Mutational analysis of a minibinder against an N-acetyltransferase domain-containing protein

The target was an N-acetyltransferase domain-containing protein from Gammaproteobacteria.

Target sequence: MTIPNSLIIEVLNPIKLPLIKKLYKAHYPSGRAKKDELIITASREGVIVALLRLKTVEQYRLLTGMLVIPEVRGTSVGRTLLEHCENKVFEDGDYCFAFSYLEKYYAQHGFETIDSHELPNSLKMAFQRYVVSGKDLIPMQFIPSKVSKRAL

Starting minibinder sequence: NGFTEEEIEEMRDFALLAYQLYREMIAEGDKLTLEEAARLYMEDEPEEIRKRRLLLEHLRYFERKFQ

Structure prediction before any mutation:
């Protein structure tokens, strides 16, 4: 035995998309994974326990559909996934629509709250549709220079 | 129908791997038909539907071949 219980964080091979759809069906029914999205998974002992997706909208990327399965909520799994993505995956200017109660959570990982009027039109239209449907979301943007400010 | 030889060959390679995953999911207790498995990859949009039919054709071929 070498390293039990370690997380493996990786880009999802597109062939495995059905496993993501199965997890969403079980734990996040409004989530819809598509084959053209960048999906990052955290796995433990060969089992996906957390994931997030970057959806391309025109030239923009939108972080969406973050899921941590109930069995590992309240552990460091979600934070570890976001720390990996902050260092290896997110690019300056990437967006997310965060539930308002998660604002500080994403802010710890390089995102800054922006005004919805600052969104590019395609993302603004998507954001407005979600808000009209009743979701309590705020728009945020990945700004890595702000990460060093918060670390101080 | 309307596919190049390259597109058909690429879909066949993809379908073999998709079939292997399908078999693993069935073995673990999932209740999927091949049609449902194909829909997990290809959306219900017009331009995706003919790709889904090609994928399903290959999945059915592999099911016959490996049973």
């Amino acid at each position: 035995m070498t390293i039990p219980n370690s997380l493996i964080i990786e880009v999802l091979n597109p062939i495995k998309l059905p496993l993501i759809k199965k997890l969403y069906k079980a734990h996040y029914p409004s989530g819809r994974a598509k084959k053209d999205e960048l999906i990052i998974t955290a796995s433990r002992e060969g089992v996906i326990v957390a994931l997030l997706r970057l959806k391309t909208v025109e030239q923009y990327r939108l972080l969406t559909g973050m899921l941590v399965i109930p069995e590992v909520r309240g552990t460091s799994v979600g934070r570890t996934l976001l720390e990996h993505c902050e260092n290896k995956v997110f690019e300056d200017g990437d967006y997310c629509f965060a539930f308002s109660y998660l604002e500080k959570y994403y802010a710890q990982h390089g995102f800054e709250t922006i005004d919805s009027h600052e969104l590019p039109n395609s993302l603004k239209m998507a954001f407005q549709r979600y808000v009209v449907s009743g979701k309590d979301l705020i728009p945020m943007q990945f700004i890595p220079s702000k990460v060093s400010k918060r670390a101080l | 129908n309307g596919f190049t030889e390259e597109e058909i060959e690429e879909m066949r390679d993809f379908a073999l791997l998709a079939y292997q995953l399908y078999r693993e999911m069935i073995a673990e207790g999932d209740k999927l038909t091949l049609e449902e498995a194909a829909r997990l990859y290809m959306e219900d949009e017009p331009e995706e539907i003919r790709k889904r039919r090609l994928l399903l054709e290959h999945l059915r071929y592999f099911e016959r071949k490996f049973q």

Nothing was tested at the bench, and all structures and changes in binding described here were computed.

1. The first mutant, F14V/L21F, altered two residues in the binder's first helix. F14 had rested against target I15, and L21 against target P18 and L19. Predicted affinity fell, and the starting sequence remained the working design. The mutant could not be placed reliably on the target. Valine may have been too short or phenylalanine too bulky for this nonpolar patch, but the effects could not be separated.

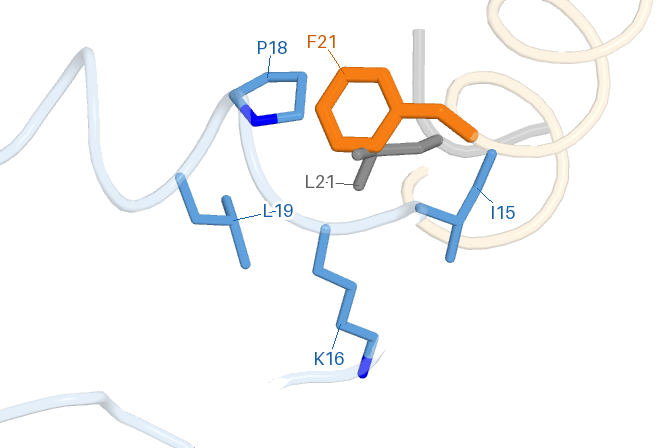
L21F, with the old side chain in gray, the new one in orange and target I15, K16, P18 and L19 in blue. Only one of the repeated predictions is pictured each time, with dashes for its possible hydrogen bonds; the text follows the consensus of the predictions, so the two can differ.

2. E43G/Q67N replaced a binder loop glutamate that formed a salt bridge with target K21, along with the C-terminal glutamine, which had no lasting contact. The pair lowered predicted affinity and was dropped. No dependable binding mode emerged. Glycine cannot pair with a lysine, so position 43 was the likelier cause.

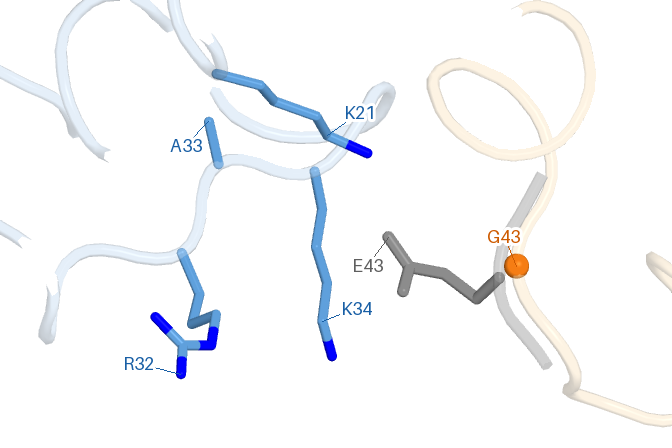
E43G beside target K21, R32, A33 and K34.

3. E43H changed the same salt-bridging glutamate on its own. Predicted affinity fell sharply, and the complex became uncertain. Histidine is polar but mostly uncharged at neutral pH, which suggested that target K21 needed a negative partner here. The binder kept E43.

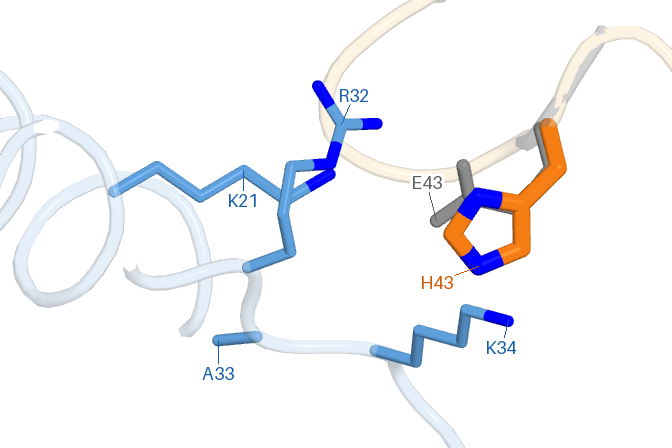
E43H laid onto the earlier design's pose, with target K21, R32, A33 and K34.

4. M42E put an acid in place of a binder loop methionine that only grazed target K35. Predicted affinity declined, so methionine stayed. The model found no convincing arrangement of the two chains. A nearby lysine was apparently not enough to make a glutamate useful, perhaps because the binder's neighboring E43 already made this loop acidic.

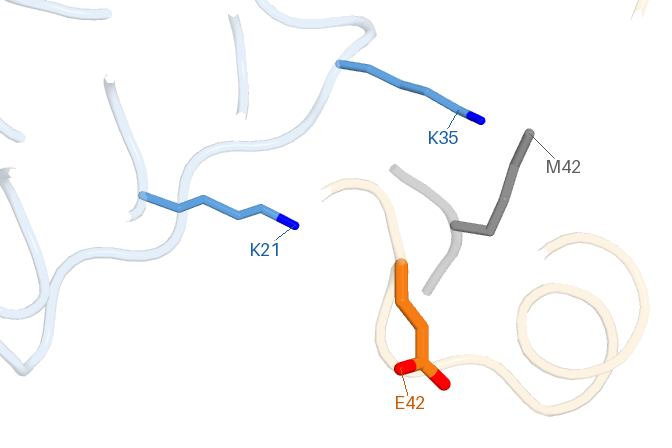
M42E near target K21 and K35.

5. A18L enlarged an alanine in the binder's first helix that lay in marginal contact with target I15. A steep fall in predicted affinity ruled the mutant out. Its position on the target was unresolved, but the result suggested that the alanine occupied a space too tight for leucine.

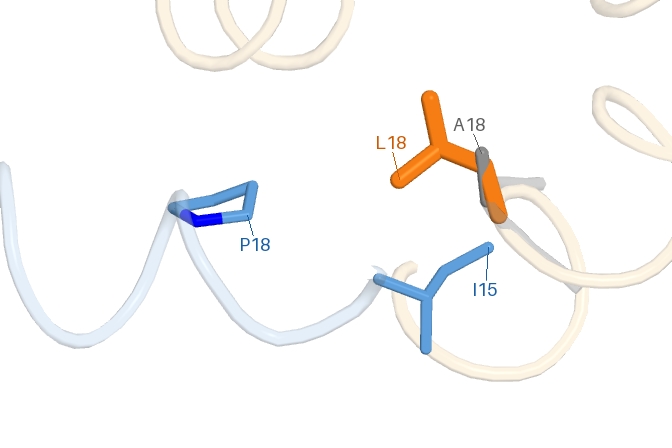
A18L with target I15 and P18.

6. A18V/E48W put a more modest side chain at that site beside target I15 and replaced a third-helix glutamate that formed a salt bridge with target K35. Predicted affinity dropped far below that of the working design, which was retained. No trustworthy complex was obtained. Crowding by the branched valine, loss of the charge pair or the bulk of tryptophan could each have contributed.

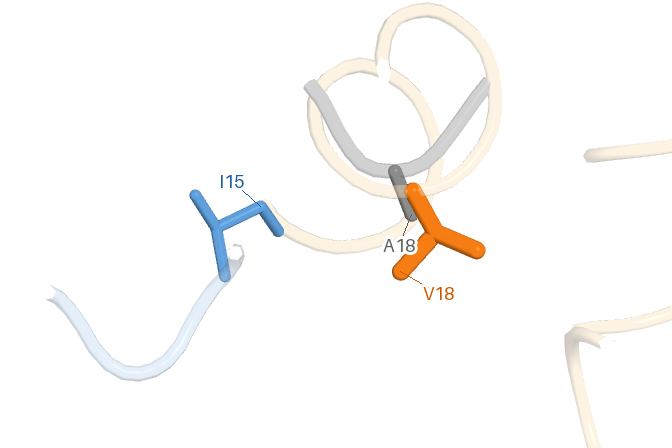
A18V laid onto the earlier design's pose, next to target I15.

7. L17Y exchanged a leucine in the binder's first helix, which packed against target I15, for tyrosine. The mutant was set aside after predicted affinity fell. Its docking was unreliable, possibly because the rigid ring needed more room than was available beside target I15.

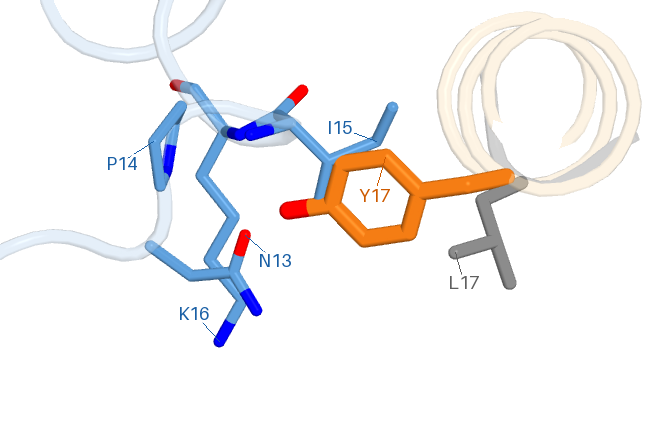
L17Y laid onto the earlier design's pose, with target N13, P14, I15 and K16.

8. Y41S/E43T shortened two binder side chains. Y41, in the second helix, had packed on target I15 and P18 and hydrogen-bonded to the I15 backbone, while E43 had paired with target K21. The fall in predicted affinity was large, and neither mutation was kept. The binding mode was left undefined. Serine lacks tyrosine's reach and surface, and threonine lacks a charge, so either loss may have mattered.

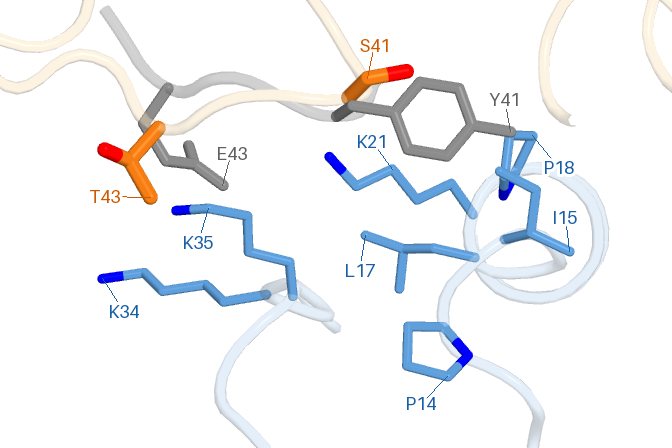
Y41S/E43T laid onto the earlier design's pose, with target residues including I15, P18 and K21.

9. H58F replaced a histidine in the binder's third helix that made no persistent contact with the target. Predicted affinity rose greatly, and the mutant became the working design. The phenylalanine did not engage the target either, so its contacts did not explain the gain. It may have improved packing within the binder and steadied the helices that formed the interface.

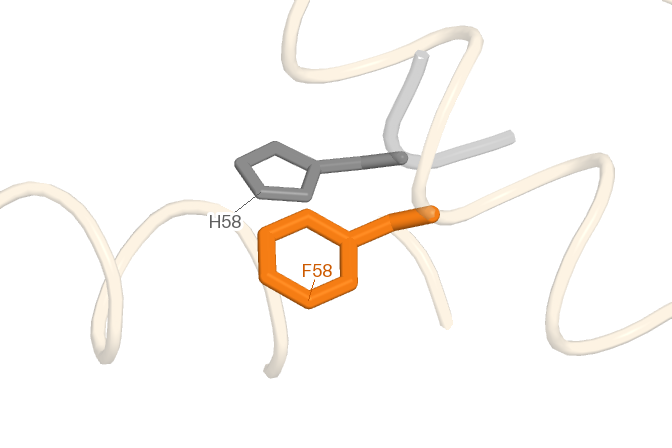
H58F, with no target residue close enough to be drawn.

10. L17G/M42Y removed the binder leucine that lay against target I15 and placed a ring where methionine had skimmed target K35. Predicted affinity rose, and both mutations were carried forward with H58F. G17 hardly reached target I15, but Y42 packed on target K35, and binder F14 gained contacts with target P14 and K35. Binder E48 lost its salt bridge to K35, and E43 its packing on target K34. The extra room at position 17 may have let the binder settle differently while the aromatic rings met the lysine's hydrocarbon stem, though neither mutation could be credited alone.

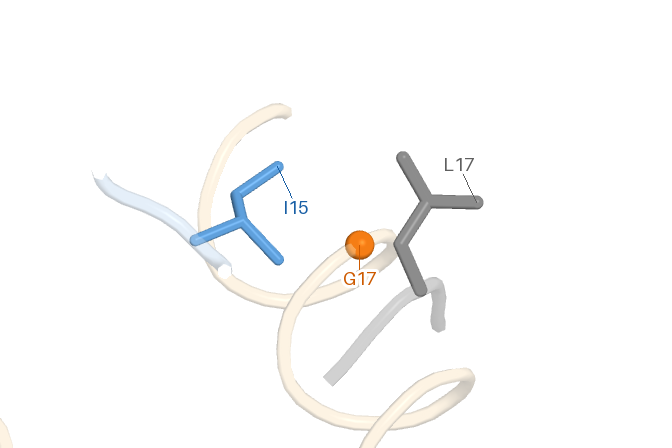
L17G beside target I15.

11. L21H introduced a polar ring at a binder leucine that by then touched target I15, K16, P18 and L19. This brought a severe fall in predicted affinity, and leucine was retained. The model could not settle on a complex. Burying histidine's nitrogens against this largely nonpolar stretch of target helix was probably costly.

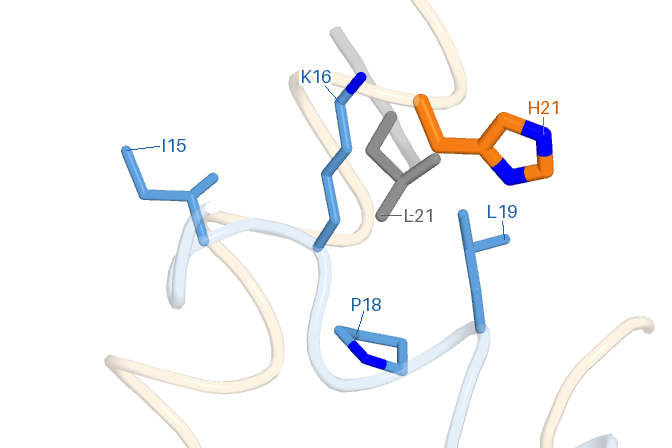
L21H facing target I15, K16, P18 and L19.

12. L21E/Y42F put a charge into the same contact and removed the hydroxyl from the binder tyrosine lying on target K35. Predicted affinity fell a long way, leaving the working design unchanged. No credible placement was found. Since phenylalanine preserved the ring, a glutamate stranded against nonpolar residues was the more plausible cause, although a role for the hydroxyl could not be excluded.

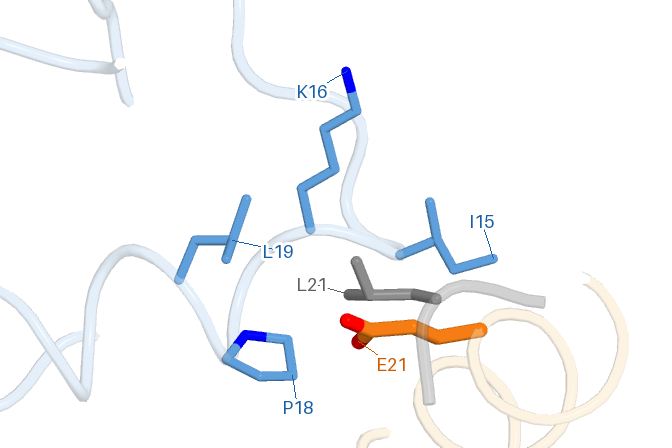
L21E facing target I15, K16, P18 and L19.

13. F14L/G17A altered the binder phenylalanine that spanned target P14, I15 and K35, and added a methyl group to the glycine at the fringe of target I15. The mutant was rejected, as predicted affinity fell heavily. Both new side chains packed on target I15, but L14 reached neither P14 nor K35. Leucine may have been too small to bridge these residues, or alanine may have filled the room that allowed the wider contact.

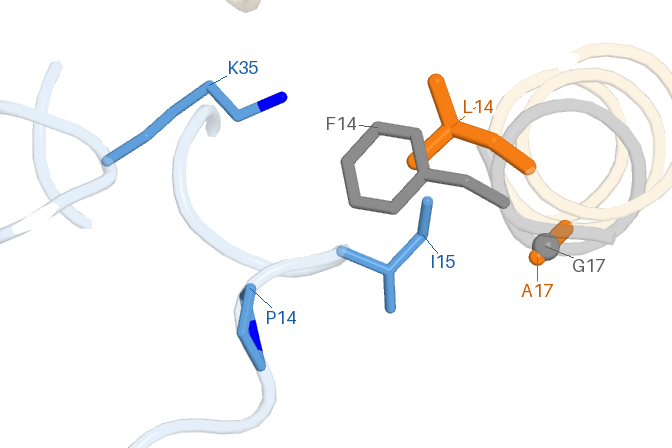
F14L/G17A with target P14, I15 and K35.

14. A37F/R39G changed two residues in the binder's second helix. A37 had no regular contact with the target, and R39 only brushed target K21. Predicted affinity rose, and the pair joined the working design. F37 packed on target P18, while G39 remained at the edge of target K21. Aromatic rings sit well against proline, and removing an arginine near a lysine may have eased repulsion, but the share of each was unknown.

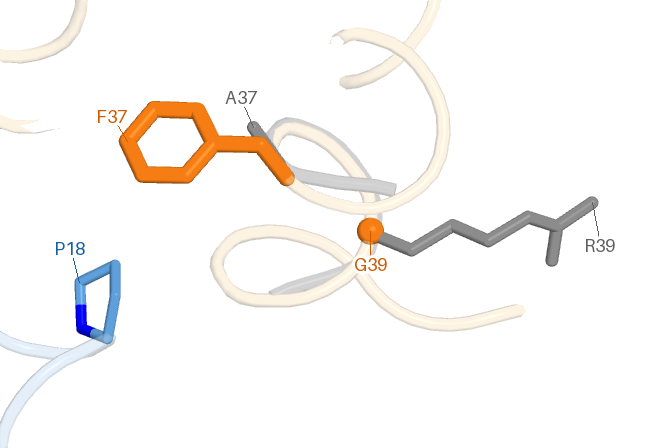
A37F/R39G with target P18.

15. M25L/Y41A replaced a first-helix methionine that covered target P18 and L19. It also truncated the binder tyrosine that packed on target I15, L17 and P18 and hydrogen-bonded to the I15 backbone. Predicted affinity fell steeply, and both original residues stayed. The complex was too uncertain to interpret. Losing the ring and its hydrogen bond probably outweighed the conservative change to leucine.

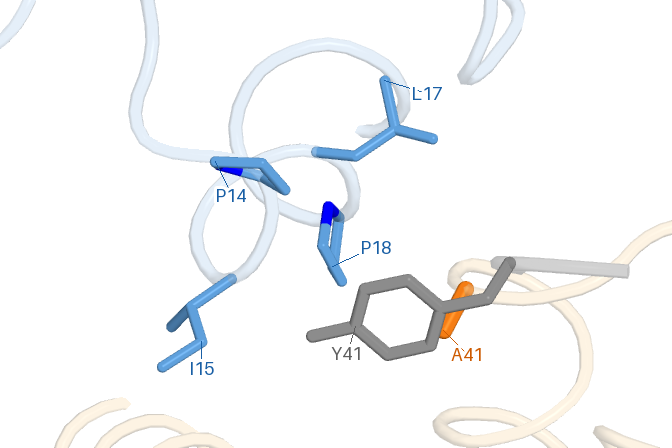
Y41A with target P14, I15, L17 and P18.

16. A18I substituted isoleucine for the binder alanine that lightly touched target I15. Predicted affinity was much reduced, and the mutation was discarded. I18 did pack on target I15, but binder F14 lost its contacts with target P14 and K35. A larger residue here seemed to push the partners out of their close fit, consistent with the leucine and valine mutants.

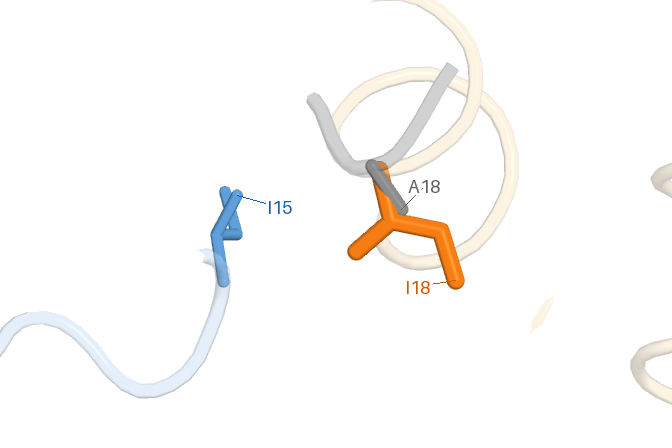
A18I next to target I15.

17. F14K/D30N replaced the binder ring lying across target P14, I15 and K35, and neutralized a loop aspartate that packed on target K22 and formed a salt bridge with it. Predicted affinity fell, so the working design stood. K14 retained only the contact with target I15, and N30 made a hydrogen bond to target K22. Binder E48 regained its salt bridge with target K35, but binder L21 lost target I15 and Y41 lost target L17. The new polar contacts apparently did not make up for reduced packing and the lost charge pair.

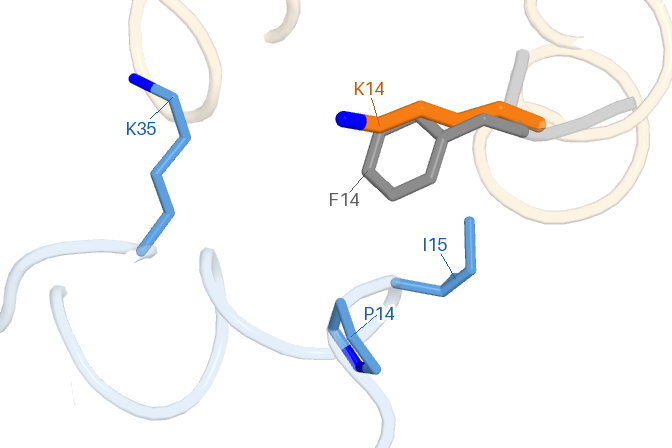
F14K with target P14, I15 and K35.

18. L21H/Y41H placed histidines at two central binder positions. L21 had packed on target I15, P18 and L19, and Y41 on target I15, L17 and P18, with its hydrogen bond to the I15 backbone. A large fall in predicted affinity followed, and the mutant was not adopted. H21 kept the leucine's contacts, added target K16 and hydrogen-bonded to the I15 backbone. H41 gave up that bond and target L17, but still touched I15 and P18, and both packed on and hydrogen-bonded to target K35. These bonds probably did not repay the cost of burying polar rings, in keeping with L21H alone.

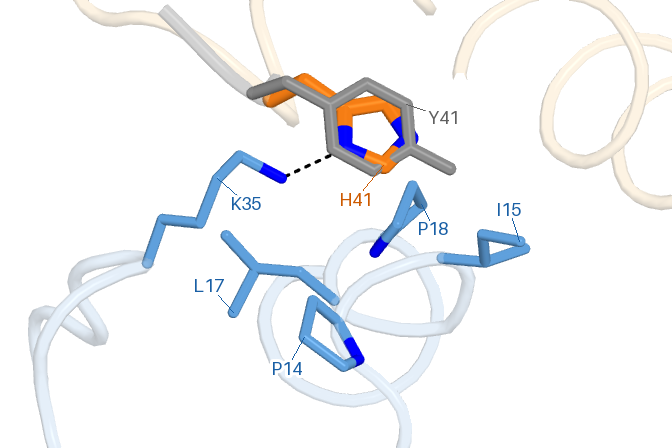
Y41H with target P14, I15, L17, P18 and K35.

The best design was the working design reached with mutant 14, carrying L17G/A37F/R39G/M42Y/H58F. Its interface was modelled with confidence, and its predicted affinity was far above that of the starting design.

Final minibinder sequence: NGFTEEEIEEMRDFALGAYQLYREMIAEGDKLTLEEFAGLYYEDEPEEIRKRRLLLEFLRYFERKFQ

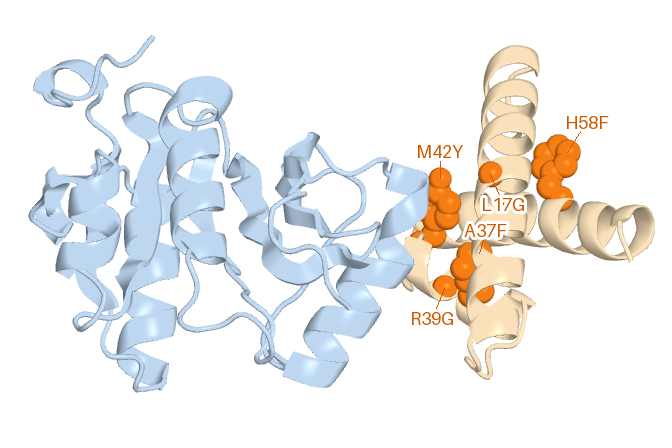
The final complex, with the target in pale blue, the binder in pale orange and side chains that differ from the start as orange spheres.

The predictions favored covering the target's helical patch at P14, I15, L17, P18 and L19 with nonpolar and aromatic side chains. Binder F14, L21, M25, F37, L40 and Y41 provided this cover, with Y41 also hydrogen-bonding to the backbone of target I15 and L40 making a backbone hydrogen bond to target K21. The surrounding lysines suited different partners: acidic binder D30 and E43 for target K22 and K21, and the rings of F14 and Y42 for target K35, where the salt bridge from E48 appeared dispensable. Small residues were favored beside target I15, namely alanine at binder position 18 and glycine at 17, the latter introduced together with Y42. Phenylalanine at 58 helped from outside the interface.

The predictions argued against enlarging binder A18, placing polar residues at 21, removing the charge at 43 or adding an acid at 42. Replacing F14 or Y41 was also disfavored every time, although always alongside a second mutation.